Nanobody variants against Prochlorococcus CutA1

A loop glutamate, approached by several binder residues at once, marks this site on the target, the CutA1 divalent ion tolerance protein from Prochlorococcus. The binder is a nanobody (VHH). All structures and outcomes here are computed rather than measured, and real binding may differ.

Target sequence: MSLSSFNQEIYLVITTEFDKKNASKLANLLLREKLIPCVTFKNIESHFWWEGNINQSQEVQLMIKCKKENLDNVCNKISELHSYEIPEIIYFRVSANKNYHHWMNSI

Starting nanobody: QLQLVESGGGLVQAGGSLRLSCTASGSTYSMGWFRQGPGKEREFVAYIKRSNLSAYYADSVKGRFTISRDNAKNTLYLQMNSLKSEDTAVYYCAADRNPVRARFDVWGKGTRVTVSS

Co-folded model of the target and the binder:
Amino acid sequence: MSLSSFNQEIYLVITTEFDKKNASKLANLLLREKLIPCVTFKNIESHFWWEGNINQSQEVQLMIKCKKENLDNVCNKISELHSYEIPEIIYFRVSANKNYHHWMNSI
Amino acid sequence: QLQLVESGGGLVQAGGSLRLSCTASGSTYSMGWFRQGPGKEREFVAYIKRSNLSAYYADSVKGRFTISRDNAKNTLYLQMNSLKSEDTAVYYCAADRNPVRARFDVWGKGTRVTVSS
Repeated sequence: MSLSSFNQEIYLVITTEFDKKNASKLANLLLREKLIPCVTFKNIESHFWWEGNINQSQEVQLMIKCKKENLDNVCNKISELHSYEIPEIIYFRVSANKNYHHWMNSI
Repeated sequence: QLQLVESGGGLVQAGGSLRLSCTASGSTYSMGWFRQGPGKEREFVAYIKRSNLSAYYADSVKGRFTISRDNAKNTLYLQMNSLKSEDTAVYYCAADRNPVRARFDVWGKGTRVTVSS
């Protein structure tokens, strides 16, 4: 496998919304502003500390693909538009195949 | 213990306006309005974040209702315009004490709004 076919860098941004309605609202706003080319949802069960106890809740995780040049804008928009006061917004750099990266740039 | 007290309910003619208030006994994160009409389940009306004042509305009230808050006074407002008979309900104030999850775990006793034809 040639490294040149998988040497295109993109970012995955992960955030978690209360439910699918809120996840869809956030995703649609980012897509319509053409800040991101796509997002996928997963239903998740979150475990977290709150008021001295471990709590659980059912949530929706968004996995967002975006270009490096849009990363700051995407994270800022998520923070602004997210239903939570202090949302989870984490990201990491990944390698993508050339054809997928080309498609992202055509949006 | 955080307490929420609604006010401003009353009788109003269709097409009229009414402003609801909700005073919290302490600081909150997100706050919102819910309502329960005769014979119906409680439903979401509007919700506003503390940090940036971003607001979220149910489709049935978009363009007619405006939610706002004064963080210095711990007070939430709902401006209701172009009222319809289907807006008749008991309106409840609710608040989040958890900044990383929207749970609405504190509730007021409600204020009645009646819209007459």

Numbering runs sequentially along each chain, not by an antibody scheme. The glutamate is the target's Glu85, in a loop that includes His82 through Ile86, and nearby target strands carry Phe48, Trp50 and Glu59. Every change is made in the binder, and each variant is compared with the baseline, the best design so far.

1. Is binding impaired by Ser54Thr with Val100Phe? Prediction: Not at all; it is enhanced. Binder Thr54 hydrogen-bonds to the backbone of target Glu80, which serine only grazes. Phe100 keeps valine's contact with target Ile86 and also reaches Trp50, a natural partner for an aromatic ring. Either change could be responsible, and both enter the baseline.

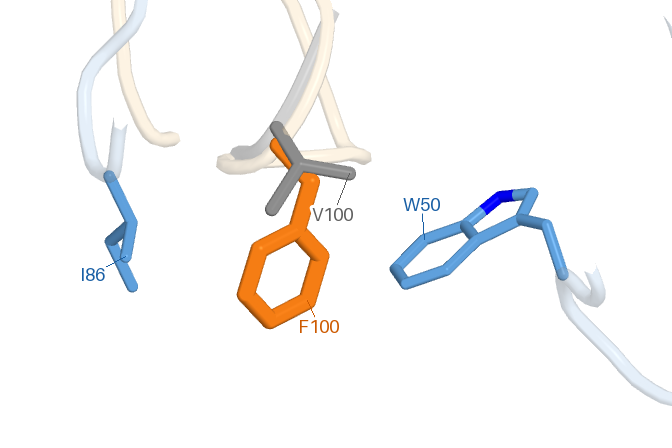
Val100Phe beside target Trp50 and Ile86, with the old side chain gray, the new one orange and target residues blue. In every panel, a dashed line is a polar contact in that particular model; the text goes by what most predictions agree on, which may be fewer bonds.

2. Does a variant with Ser51Met, Pro99Asn and Phe100Tyr retain, exceed or fall short of baseline binding? Prediction: It falls short. In the baseline, Ser51 hydrogen-bonds to target Glu85, while Pro99 and Phe100 lie against target Trp50 and Ile86. The variant cannot be placed reliably, so its contacts are unknown, though losing proline's rigidity may contribute. The baseline stands.

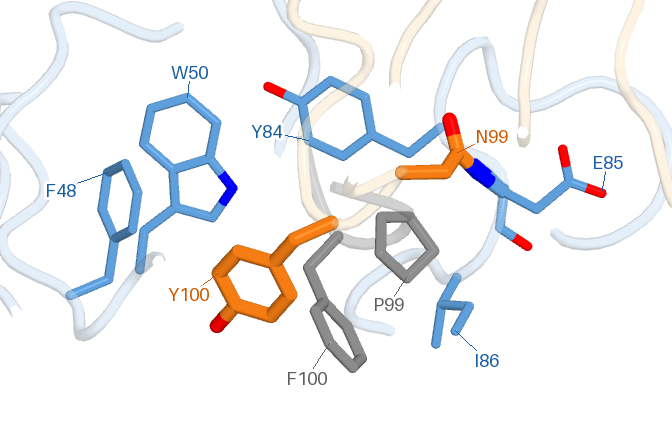
Pro99Asn and Phe100Tyr near target Trp50, Glu85 and Ile86.

3. If Tyr47Thr and Asn98Val are introduced, does binding drop? Prediction: Yes, it drops. Binder Val98 touches target Trp50 as asparagine does, but the short Thr47 loses tyrosine's hold on target Ser83. The hydrogen bond from binder Ser30 to target Glu85 also disappears. These losses may explain the decline, and neither change is kept.

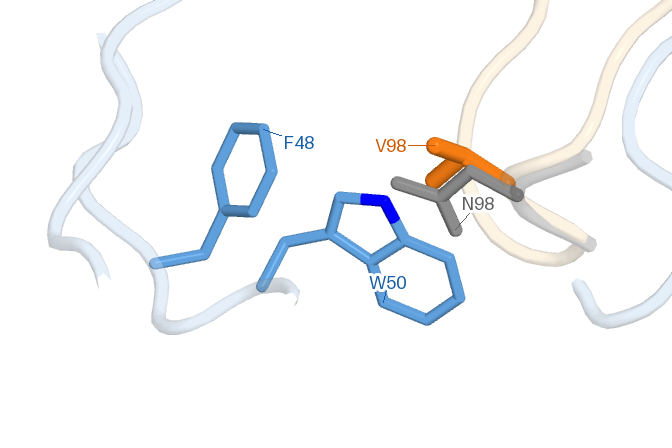
Asn98Val beside target Phe48 and Trp50.

4. Is binding worse or better with Lys49Ile and Arg97Phe? Prediction: Far worse. Baseline Lys49 donates hydrogen bonds to the target backbone at Ser79, Glu80, His82 and Tyr84, and Arg97 forms a salt bridge with target Glu51. Nonpolar side chains can do neither, a plausible cause, although the variant has no dependable modelled position. Both changes are discarded.

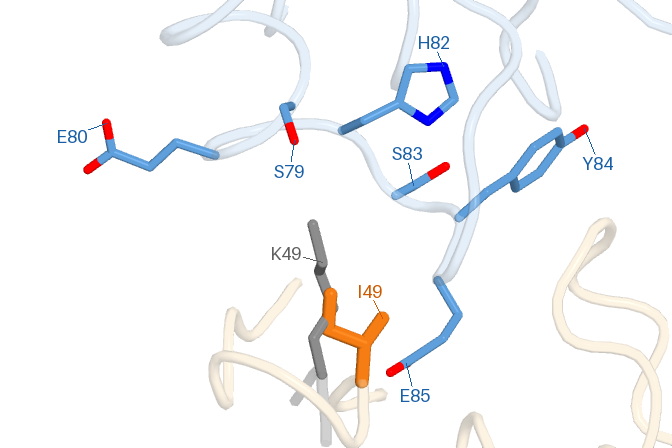
Lys49Ile among target Ser79, Glu80, His82 and Tyr84.

5. Does the nanobody bind better with Ser30Arg, Lys49His and Arg101Trp? Prediction: No, about the same. Binder His49 trades some of lysine's backbone bonds for a hydrogen bond to target Glu85, and Arg30 reaches the backbone of target Ser83, which binder Tyr47 releases. Trp101 still meets target Phe48 but lacks the salt bridge to Glu59. Gains and losses may cancel, and the baseline stays.

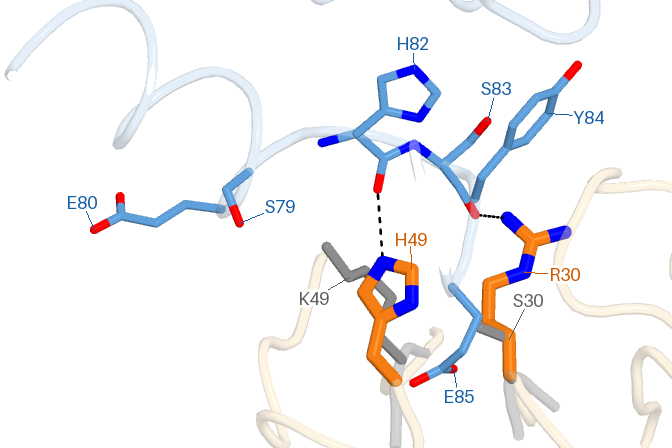
Lys49His and Ser30Arg near target His82, Ser83 and Glu85.

6. Is binding impaired by Ala102Leu? Prediction: No, it is enhanced. Alanine touches only target Tyr84, whereas leucine spans both Tyr84 and Phe18. The longer nonpolar side chain probably covers more of these aromatic surfaces. Made alone, this change earns the credit and joins the baseline.

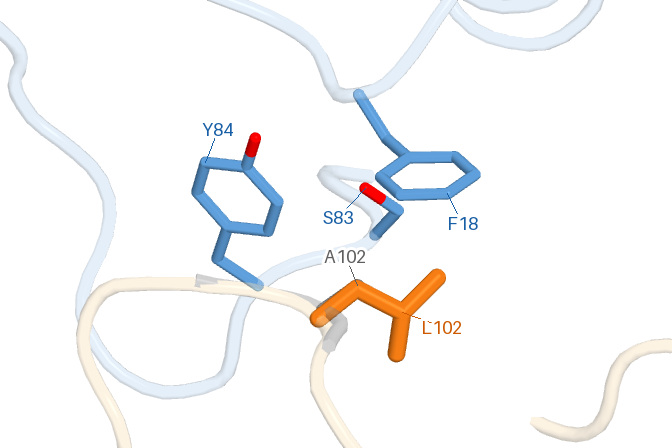
Ala102Leu beside target Phe18 and Tyr84.

7. With Ser51Arg, Asp96Val and Asn98Met, does binding match, exceed or fall short of the baseline's? Prediction: It exceeds it. Binder Arg51 keeps its backbone bond to target Glu85, while its long side chain hydrogen-bonds to Ser79 in a target helix. Met98 adds target Phe48 to the existing Trp50 contact. Position 96 makes no lasting contact before or after. The contributions cannot be separated, and all three changes carry forward.

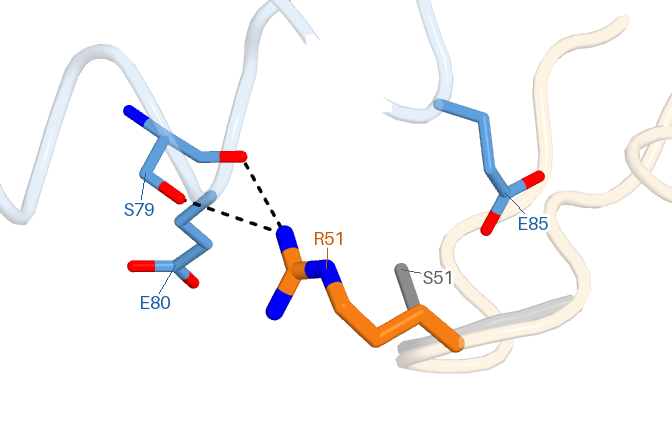
Ser51Arg with target Ser79, Glu80 and Glu85.

8. Suppose Tyr47Gln and Leu102Trp are introduced: does binding drop? Prediction: Yes, it declines. Binder Gln47 preserves the hydrogen bond to the backbone of target Ser83, and Trp102 touches that serine as well as leucine's partners, Phe18 and Tyr84. The contacts do not explain the decline, and the baseline is unchanged.

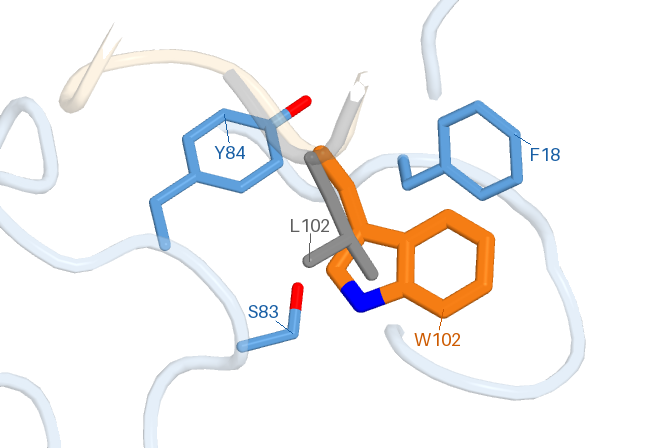
Leu102Trp against target Phe18, Ser83 and Tyr84.

9. Is binding worse or better with Lys49Pro and Tyr56Phe? Prediction: Much worse. Binder Pro49 loses lysine's hydrogen bonds to the target backbone at Glu80 and His82. Phe56, lacking tyrosine's hydroxyl, loses those at target Leu81 and His82 and rests against Lys25 instead. Removing these donors probably costs more than binder Arg51 recovers through new backbone bonds. Neither change survives.

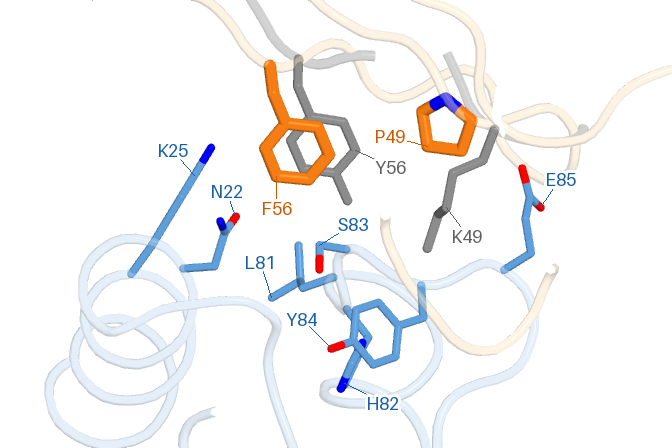
Lys49Pro and Tyr56Phe near target Lys25, Leu81, His82 and Glu85.

10. Does the nanobody bind better with Met98Lys and Pro99Phe? Prediction: No, worse. Binder Lys98 still meets target Phe48 and Trp50, and Phe99 keeps the backbone pairing with target Glu85 and Ile86. The contacts reveal no cause, though a partly buried charge or a looser binder loop might be to blame. The baseline holds.

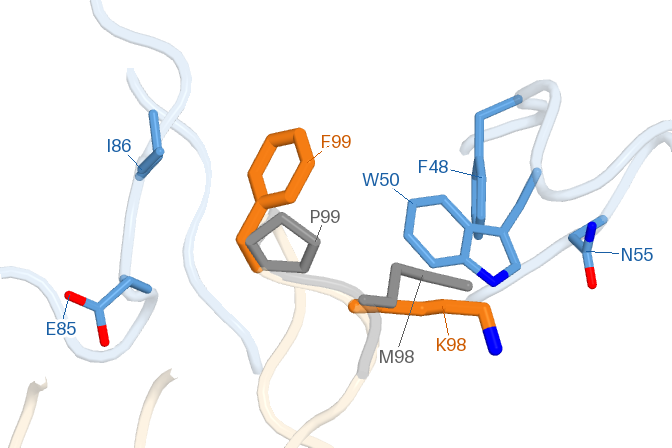
Pro99Phe and Met98Lys with target Phe48, Trp50, Glu85 and Ile86.

11. Is binding impaired by Arg50His? Prediction: No, it is preserved. Binder position 50 bonds to target Glu85 through its backbone, which may be why histidine serves as well as arginine. Neighbouring Arg51 loses its bonds to target Ser79 and leans on Glu85. The change is not adopted.

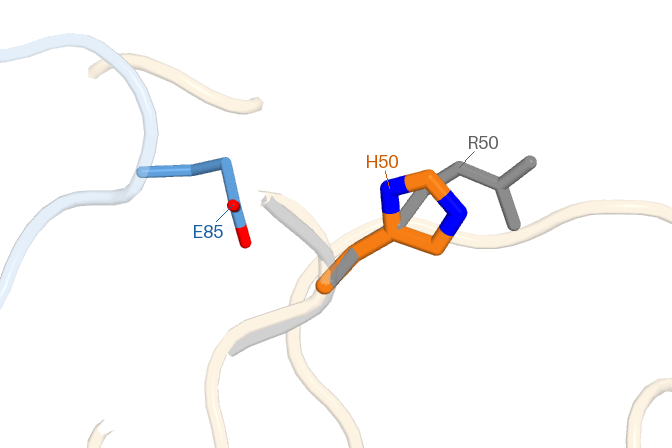
Arg50His beside target Glu85.

12. Does a variant with Ser30Tyr, Tyr56Val and Met98Tyr retain, exceed or fall short of baseline binding? Prediction: It falls far short. Baseline Ser30 hydrogen-bonds to target Glu85, Tyr56 to the target backbone at Leu81 and His82, and Met98 lies against target Phe48 and Trp50. No trustworthy arrangement emerges for the variant, so crowding and lost bonds are only possible explanations. It is set aside.

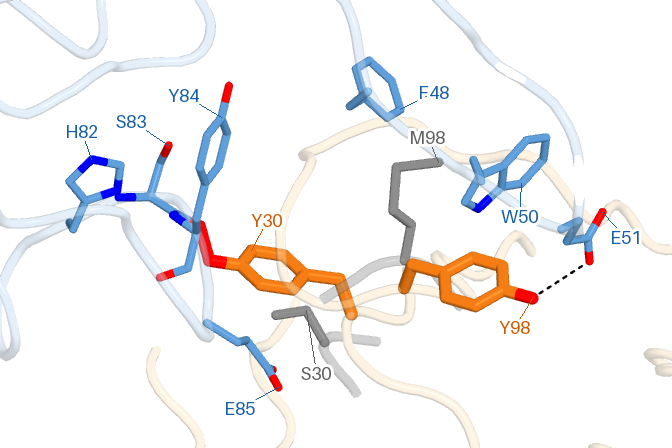
Ser30Tyr and Met98Tyr near target Phe48, Trp50 and Glu85.

13. If Arg51His and Leu102Asn are introduced, does binding drop? Prediction: Yes, steeply. Binder His51 keeps the backbone bond to target Glu85 but no longer reaches Ser79. Asn102 still touches target Phe18 and Tyr84, though a polar amide probably suits those rings less than leucine does. Variant 11 loses the Ser79 bonds without harm, which casts suspicion on position 102. Both changes are rejected.

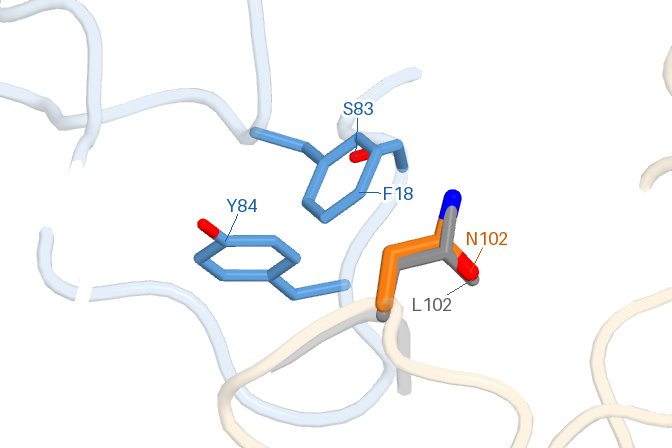
Leu102Asn beside target Phe18 and Tyr84.

14. Is binding worse or better with Arg101Gly? Prediction: Neither; it is about the same. Glycine gives up arginine's salt bridge to target Glu59, hydrogen bond to Ser57 and contact with Phe48, and only brushes Tyr84. Those interactions may barely repay the cost of immobilizing arginine and stripping away its water. The baseline keeps Arg101.

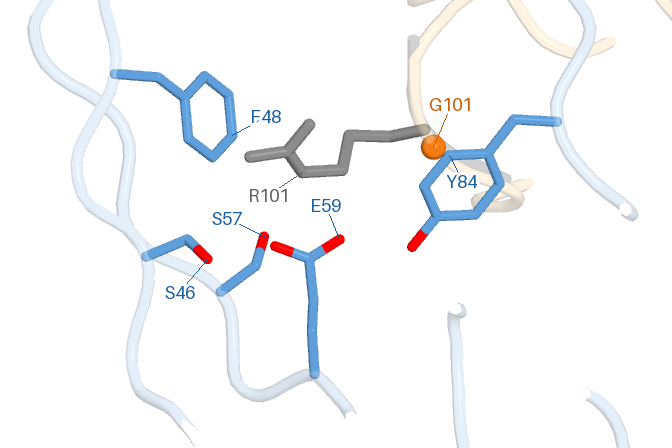
Arg101Gly with target Phe48, Ser57, Glu59 and Tyr84.

15. Does the nanobody bind better with Arg97Tyr and Arg101Ile? Prediction: No, worse. Binder Tyr97 touches target Trp50 and replaces the salt bridge to Glu51 with a hydrogen bond. Ile101 stays against target Phe48 and Tyr84 but loses arginine's polar contacts. Since glycine is tolerated at 101, the lost charge at 97 is the likelier cause. Neither change is kept.

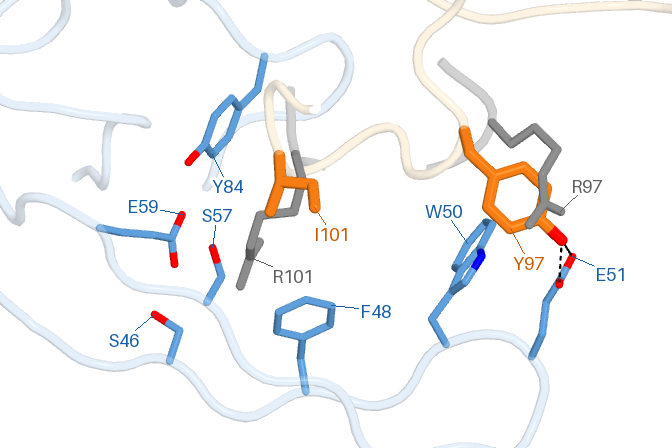
Arg101Ile and Arg97Tyr near target Phe48, Trp50, Glu51 and Glu59.

16. Is binding impaired by Leu53Gly with Met98Asn? Prediction: No, it is preserved. Binder position 53 has no persistent target contact in either form. Asn98 keeps target Trp50 but lets go of Phe48, suggesting that methionine's extra reach is dispensable here. The baseline remains.

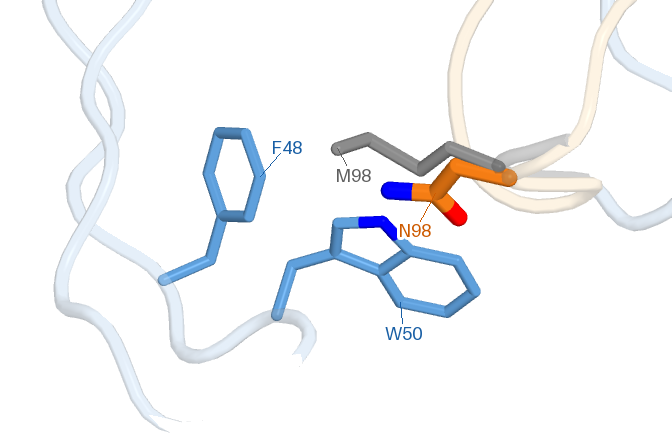
Met98Asn beside target Phe48 and Trp50.

17. Does the Arg101Tyr variant retain, exceed or fall short of baseline binding? Prediction: It retains it. Tyrosine forfeits arginine's salt bridge and hydrogen bond, settling against target Phe18, Ser57, Glu59 and Tyr84. This again suggests that the position needs no charge. The change is not carried forward.

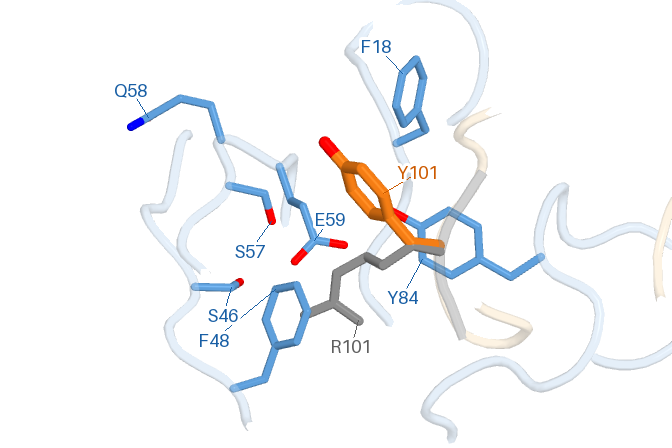
Arg101Tyr among target Phe18, Ser57, Glu59 and Tyr84.

18. Suppose Tyr29Phe, Tyr47Phe and Arg101Trp are introduced: does binding drop? Prediction: Yes, it drops. Binder Phe29 still touches target Glu85, while Phe47 meets target Ser83 without tyrosine's hydrogen bond. Trp101 gains target Phe18 but loses Glu59. Variant 5 tolerates both Trp101 and the loss of binder Tyr47's bond, so the cause is uncertain. The baseline stands.

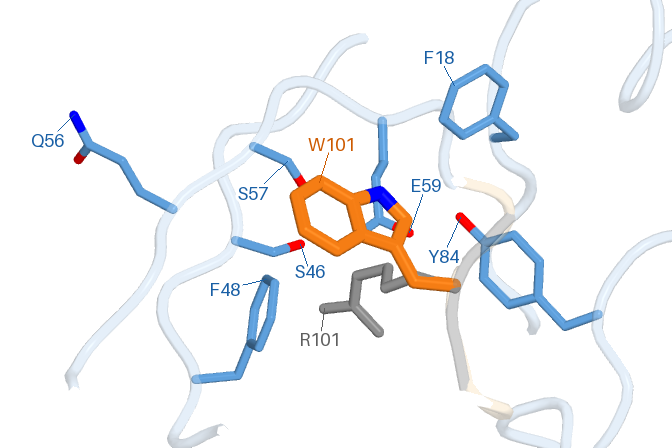
Arg101Trp near target Phe18, Phe48, Ser57 and Tyr84.

The best design overall is variant 7, which differs from the start by Ser51Arg, Ser54Thr, Asp96Val, Asn98Met, Val100Phe and Ala102Leu. It is predicted to bind far better than the start, with moderate confidence in the modelled interface.

Final nanobody: QLQLVESGGGLVQAGGSLRLSCTASGSTYSMGWFRQGPGKEREFVAYIKRRNLTAYYADSVKGRFTISRDNAKNTLYLQMNSLKSEDTAVYYCAAVRMPFRLRFDVWGKGTRVTVSS

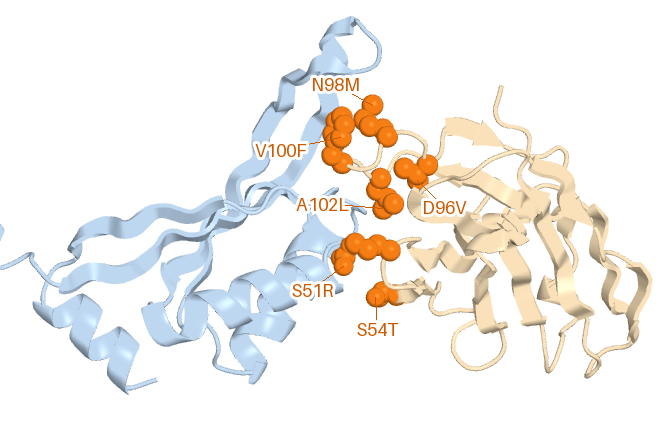
The whole final complex, with the target pale blue, the binder pale orange and side chains that differ from the start as orange spheres.

What does this target want from a binder? The predictions favor hydrogen bonds along the target stretch from Ser79 to Ile86. Binder Tyr47, Lys49, Arg51, Asn52 and Tyr56 offer donors to its backbone, while binder Ser30 and the backbone at 50, 51 and 99 hold target Glu85. They also favor nonpolar cover for the target's aromatic rings. The clearest case is binder Leu102 against target Phe18 and Tyr84, with less direct support for Phe100 against target Phe48 and Trp50.

Binder Pro99 and the salt bridge from Arg97 to target Glu51 appear worth keeping, whereas binder position 101 accepts glycine or tyrosine, 50 accepts histidine, and 98 can be methionine or asparagine. The predictions disfavor nonpolar residues at binder positions 49 and 56, aromatic ones at 97, asparagine or tryptophan at 102, and replacement of Tyr47 or Pro99, though each of these cautions rests on variants carrying more than one change.